A phenylalanine on a helix, lying beside a β-strand with backbone free to pair, marked the site on vanillate O-demethylase oxidoreductase VanB from Lysobacter lacus. All structures and binding outcomes here were computed, and none was measured.

Target sequence: MQATTDAIERSIVINAPRERVWRALTDTTEFGTWFGAKLQGQSFTAGQRVRGPITSCGHEHIDFDVVVERIEPQTVLAYRWHPYPVDPSVDYSAETPTLVTFTLSEAPDGATRVTVVESGFEQVPPARRLEAFRMNDRGWAAQLDCLARHVEHA

Starting minibinder, 87 residues: GPTNSLRLVDGVLVLTVRDDEGRELSVFIREVNGELRFALRLDDEEEREITREEAEAALREIDPEFAEYVFDQLEEFIRRFIRAGRQ

Modelled complex:
Amino acid sequence: MQATTDAIERSIVINAPRERVWRALTDTTEFGTWFGAKLQGQSFTAGQRVRGPITSCGHEHIDFDVVVERIEPQTVLAYRWHPYPVDPSVDYSAETPTLVTFTLSEAPDGATRVTVVESGFEQVPPARRLEAFRMNDRGWAAQLDCLARHVEHA
Amino acid sequence: GPTNSLRLVDGVLVLTVRDDEGRELSVFIREVNGELRFALRLDDEEEREITREEAEAALREIDPEFAEYVFDQLEEFIRRFIRAGRQ
């Protein structure tokens, strides 16, 4: 366990096979649908930057903007970004990004557990760290629900 | 010196400090019906419920700057997010 890293962890069980959940996570059109970002035509590939405008209400001035760190088929998608980048006067690219890691594991009855961990908050400037932490935790709880609804209603 | 971490695990705020002897103390903060509940775990022992004052004192004994940082901001966190969510 990485006891020295400030992190958010949220999980959900989705009533669908791993392959279906994996497609929802890694097809950028599907990802953009449940997450709320325009990402079509791009690819989650290690080292690639994936970016597009956030489409959710009240966040239209914020981009989804990540660099893919790792992808392990049907098991792990990890990327780096800057949490809660809501102040347009701030150059967030000067900060150390946090790491978002989605992990798939088995759940009973052929279901899939999705765990998202966002780590490295100890490197976010102290003045905004707790706010970014709280807001992204709420964000991940809501986004995992959106992912589940997307997968289970398809 | 001591090390520390702050984690949110499925909505539970987990504050961990490790002293110079390698002992690990964790404080768990949960919101239950609009109230904060505190629990403490030393190393691998059972988690036990404690008061806010006990939680703060326990963390201050090991890492006073971390305790001050977290507990000074904890009230503001509750005001900003609990109040916003109830309106």

That phenylalanine was target F133. The binder's first strand paired with target A7 and E9 and rested L6 and L8 against the ring, while its second helix met target L130, E131, R134 and R138. Each candidate was made from the template, the best design so far, and compared with it.

## Candidate 1

With L6→V/L8→A, predicted affinity rose sharply. Both binder positions kept their backbone hydrogen bonds and their contact with target F133. Position 8 let go of target D137, binder L13 reached F133, and binder R7 lost its salt bridge to target E9. Smaller side chains may have let the sheet settle around the ring. This became the template.

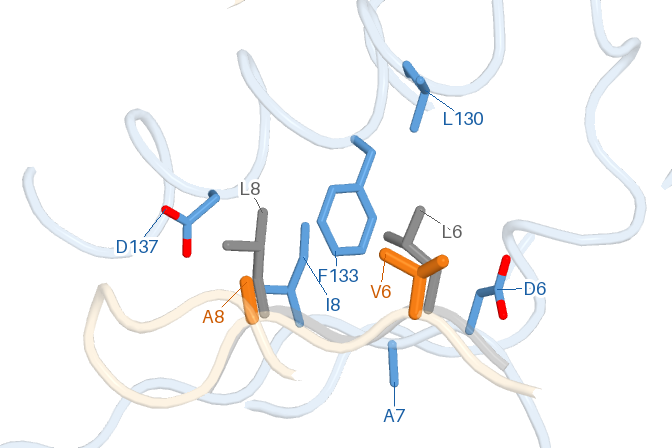
L6→V/L8→A near target F133 and D137, with old side chains gray, new ones orange and target residues blue. Throughout, dashed lines are the polar contacts of just the one model drawn; a bond that most other predictions lack is treated as absent in the text.

## Candidate 2

Under L74→Y/F77→I, the modelled interaction was disfavoured. On the binder's second helix, position 77 moved from target R134 to L130, while position 74 made no steady contact before or after. The pose shifted and binder L13 lost target F133, suggesting a poorer fit. The template stayed.

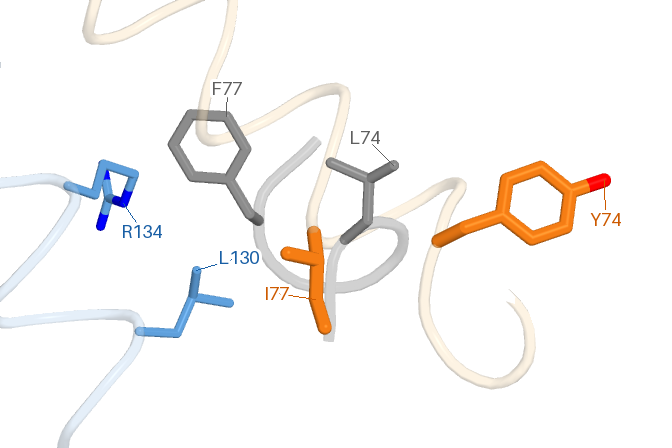
L74→Y/F77→I beside target L130 and R134.

## Candidate 3

Modelling Q73→D/F81→Q appeared to impair binding severely. Binder Q73 had lain against target L130, and binder F81 against target R134 and R138. The candidate could not be placed reliably, leaving the responsible helix change unclear, and it was dropped.

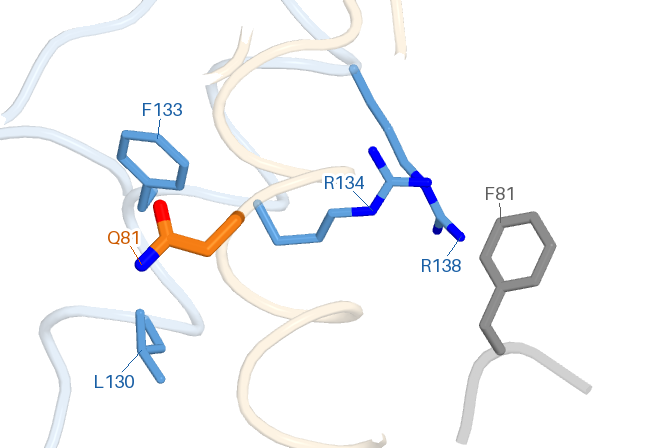
F81→Q overlaid on the template's pose, near target R134 and R138.

## Candidate 4

With N4→D/V9→G, expected affinity fell steeply. In the binder's first strand, N4 had made no lasting contact and V9 had only grazed target E9. Glycine may have loosened the pairing strand, but no dependable pose emerged to show it. Neither change was kept.

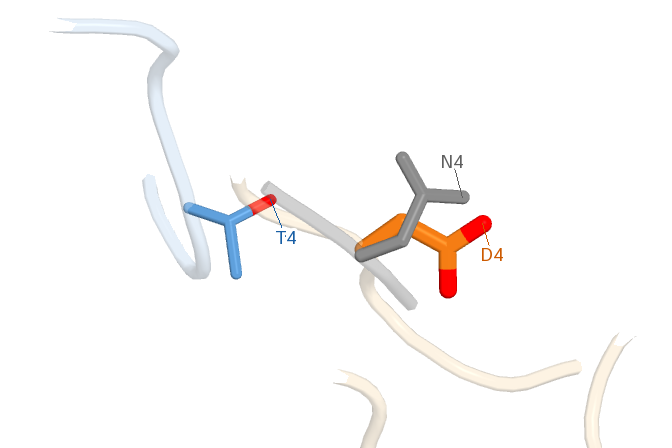
N4→D overlaid on the template's pose, near target T4.

## Candidate 5

Under A8→L/Y69→F/F77→E, the predicted interaction was strongly disfavoured. These binder positions had touched target F133, L130 and R134, respectively. Glutamate might in principle pair with that arginine, but the complex was too uncertain to read, and the template stood.

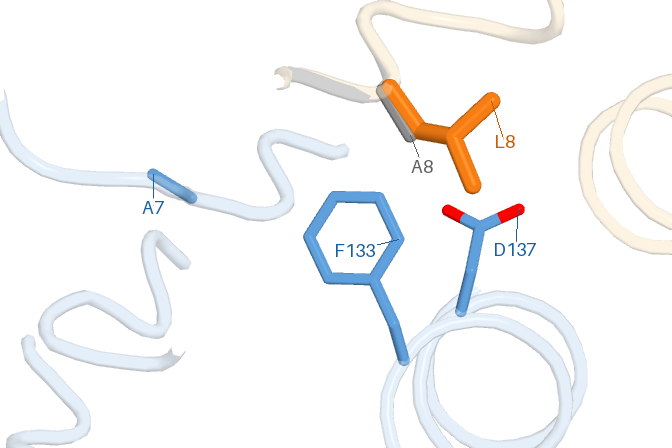
A8→L beside target A7, F133 and D137.

## Candidate 6

F77→I, modelled alone, appeared to weaken binding greatly. Binder F77 had rested on target R134, and its replacement left no trustworthy pose. In this template, the shorter, branched side chain presumably could not stand in for the ring. The candidate was set aside.

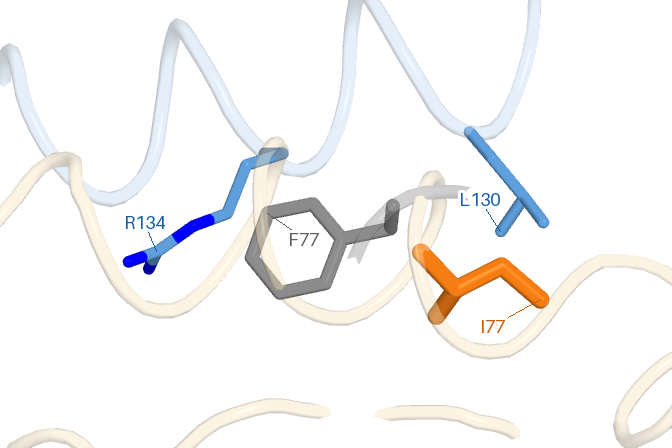
F77→I overlaid on the template's pose, near target L130 and R134.

## Candidate 7

With Q73→D alone, computed affinity dropped sharply. Binder Q73 had leaned on target L130, and a shorter, charged aspartate probably suited that hydrophobic neighbour poorly, though its placement was uncertain. This change would have sufficed to sink candidate 3, and it was discarded.

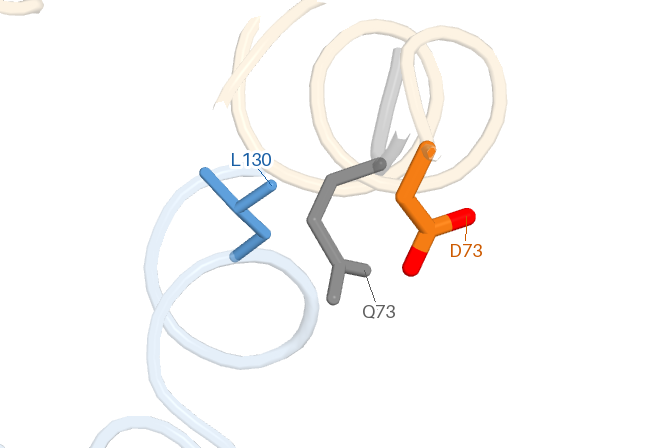
Q73→D overlaid on the template's pose, near target L130.

## Candidate 8

Under R7→V, the modelled interaction was heavily disfavoured, with no reliable pose. Binder R7 had only brushed target T5, A7 and F133 in this template, too little to explain the loss. Attraction to nearby target E9 may have mattered. Arginine stayed.

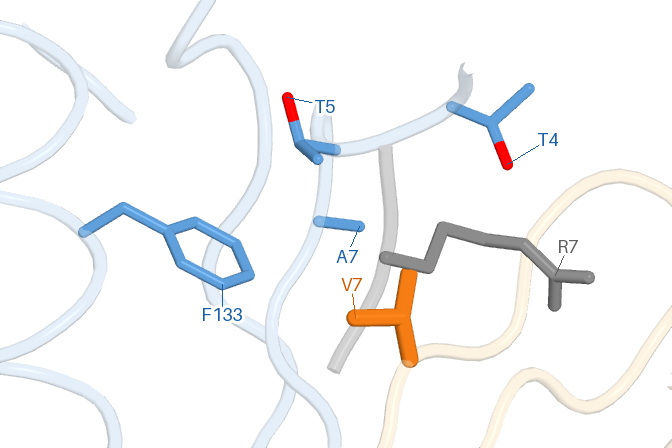
R7→V beside target T5, A7 and F133.

## Candidate 9

The reversion V6→L appeared to enhance binding in the model. Binder position 6 kept its backbone bonds and its contact with target F133. Binder R7 regained its salt bridge to target E9, while binder L13 left the ring. This new template differed from the start only by L8→A, which isolated alanine as the useful change in candidate 1.

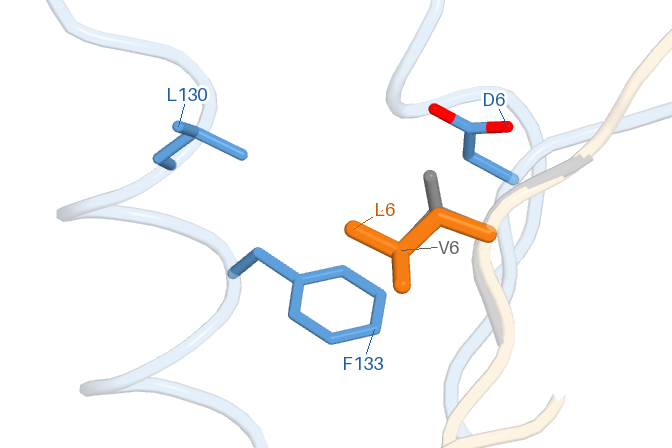
V6→L beside target D6, L130 and F133.

## Candidate 10

With R7→E/A58→L, predicted affinity plunged and the pose became uncertain. Glutamate replaced the binder's salt-bridge partner for target E9, so repulsion was a plausible cause. Binder A58, on the first helix, had no steady target contact, but its change could also have contributed. Both were dropped.

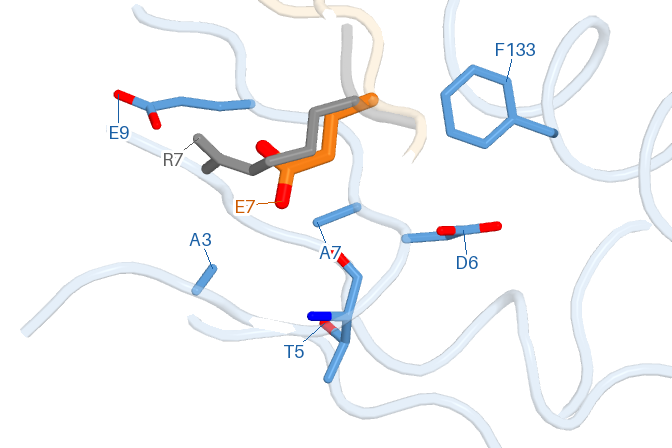
R7→E overlaid on the template's pose, near target A7 and E9.

## Candidate 11

Under L6→Y/Y69→M/F81→W, the computed interaction was strongly disfavoured. Binder L6 and F81 had both touched target F133, and binder Y69 had met target L130. Larger rings may have crowded the site, though no credible pose supported that reading. The template held.

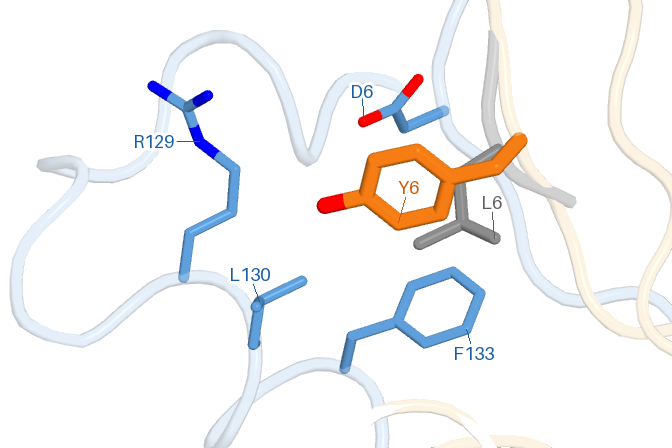
L6→Y overlaid on the template's pose, near target R129, L130 and F133.

## Candidate 12

Modelling L6→I/D10→H appeared to damage binding badly. Binder L6 had covered target F133, while binder D10, in the loop after the strand, had hydrogen-bonded to target E9 and S11. With the complex unresolved, neither change could be singled out, and neither was retained.

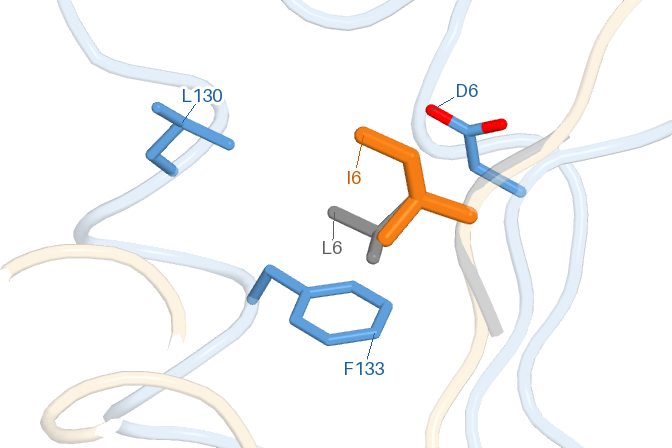
L6→I overlaid on the template's pose, near target L130 and F133.

## Candidate 13

With L6→V/A8→L/L74→T, expected affinity fell far below the template's, and no convincing pose remained. Valine had been tolerated at binder position 6, so suspicion fell on renewed bulk at position 8, beside target F133, or on losing binder L74 from against target L130. The candidate was discarded.

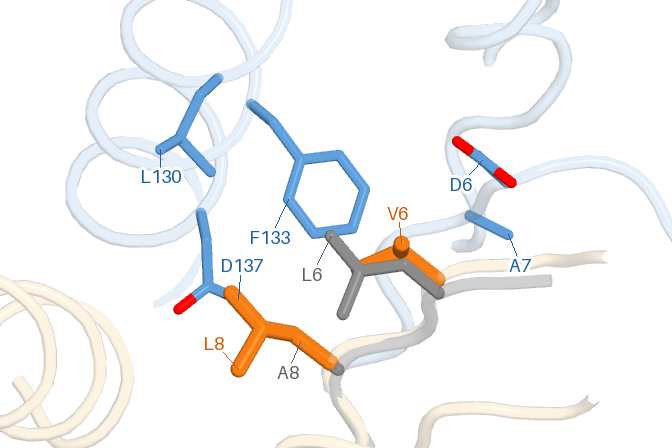
L6→V/A8→L beside target L130, F133 and D137.

## Candidate 14

Under S5→T/D10→E, the predicted interaction was greatly disfavoured. Binder S5 had only skimmed target T4, T5 and D6, whereas binder D10 had bonded to target E9 and S11. A longer acid may have spoiled that geometry, but the binder could not be positioned with confidence. The template stayed.

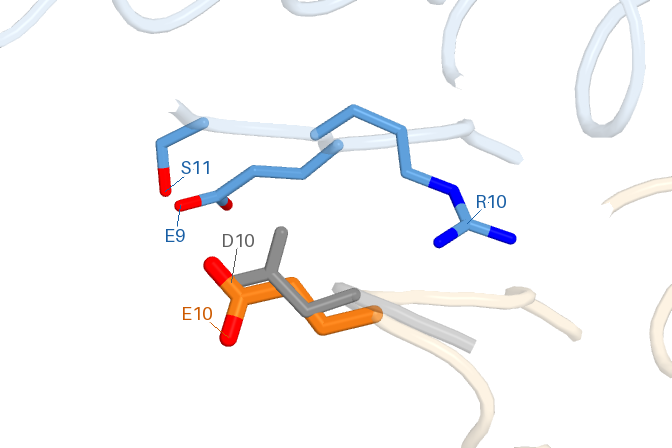
D10→E overlaid on the template's pose, near target E9, R10 and S11.

## Candidate 15

As modelled, L6→M/F81→Q appeared to strengthen binding. The flexible methionine reached target L130 as well as F133. Glutamine gave up the old ring's contacts with target F133, R134 and D137, only brushing M135 and R138. Binder A8 gained target I8 and D137, and binder S5 gained target T5, suggesting a more closely seated strand. Both changes entered the template.

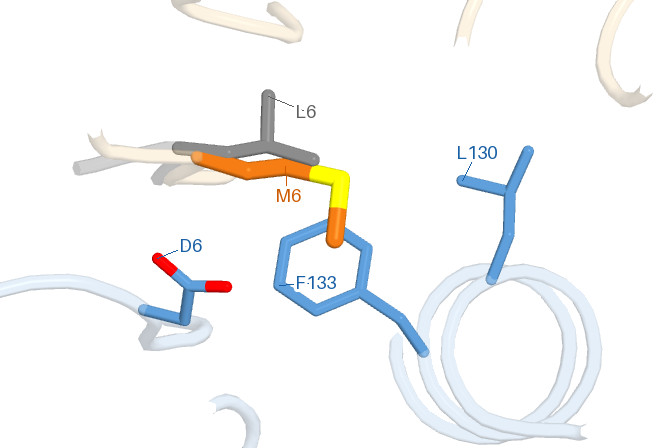
L6→M beside target D6, L130 and F133.

## Candidate 16

With M6→V/F38→Y/F77→I, predicted affinity increased. Binder V6 kept target F133 but lost L130, and position 38, on the binder's fourth strand, remained without steady contact. Position 77 traded target M135 for L130 while keeping R134, which also gained contact with binder I78 and a hydrogen bond from binder Q81.

Since F77→I had hurt in candidate 6, its effect apparently depended on its surroundings, perhaps including Q81. All three changes were carried forward.

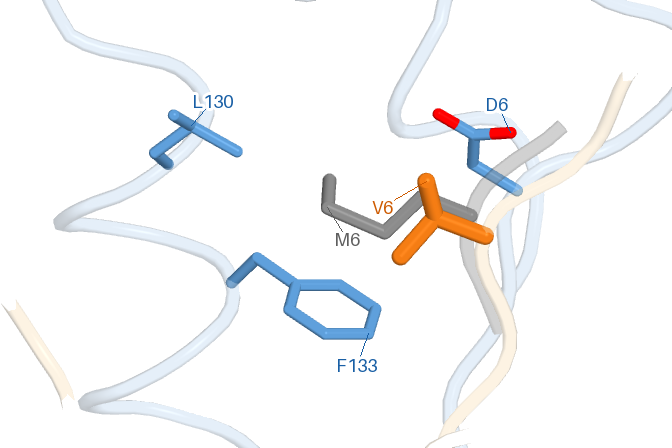
M6→V beside target D6, L130 and F133.

## Candidate 17

Under Y69→R/F71→L, the modelled interaction was essentially unaffected. Binder position 69 left target L130 and brought a positive charge near target R129, while position 71 made no steady contact either way. A salt bridge gained between binder R80 and target E131 may have offset the cost. The template was kept.

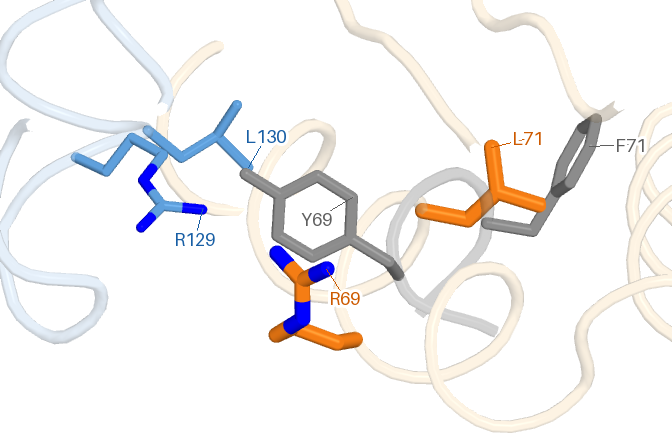
Y69→R/F71→L with target R129 and L130.

## Candidate 18

Modelling T3→D/D63→N appeared to improve binding. Binder T3 had grazed target M1, Q2 and T4, but neither new loop residue held a steady contact. Binder S5 settled against target T5, yet the contacts did little to explain the gain. Both changes were kept.

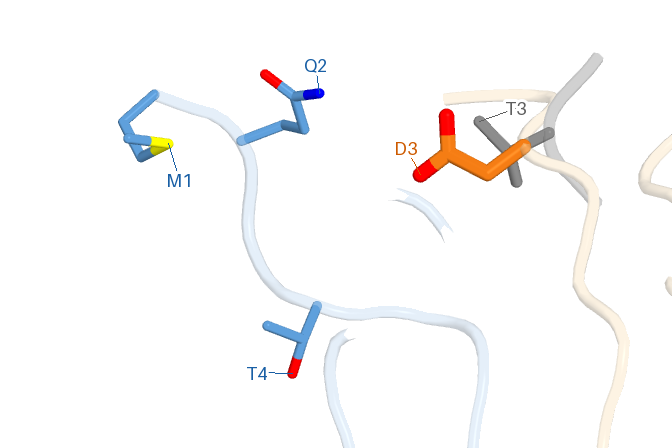
T3→D near target M1, Q2 and T4.

## What the predictions favoured

Candidate 18 was the best overall, with a confidently modelled interface and far better predicted binding than the start. It carried T3→D/L6→V/L8→A/F38→Y/D63→N/F77→I/F81→Q.

Final sequence: GPDNSVRAVDGVLVLTVRDDEGRELSVFIREVNGELRYALRLDDEEEREITREEAEAALREINPEFAEYVFDQLEEIIRRQIRAGRQ

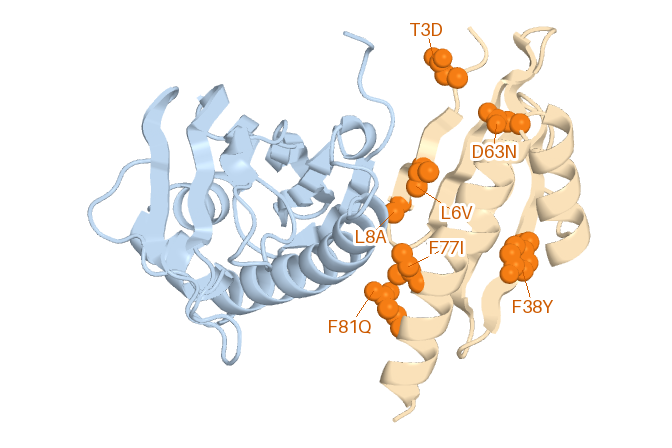
The final complex, with the target pale blue, the binder pale orange and side chains that differ from the start as orange spheres.

The predictions favoured a binder strand pairing through positions 6, 8 and 10 with target A7 and E9. Against target F133, they preferred a small alanine at binder position 8 and a medium hydrophobic residue at 6, where valine, leucine and methionine each served. They also favoured keeping binder R7 opposite target E9 and binder D10 near target S11, although D10 was never changed alone.

On the binder's second helix, the favoured arrangement set Y69, L74, I77 and I78 against target L130 and R134, with polar Q81 bonding to the arginine. Isoleucine at binder position 77 worked only alongside other changes. The clearest things to avoid in the binder were leucine at 8, loss of arginine at 7 and aspartate at 73. Glycine in the pairing strand and larger rings at 6 and 81 were also suspect, but were tried only in combination.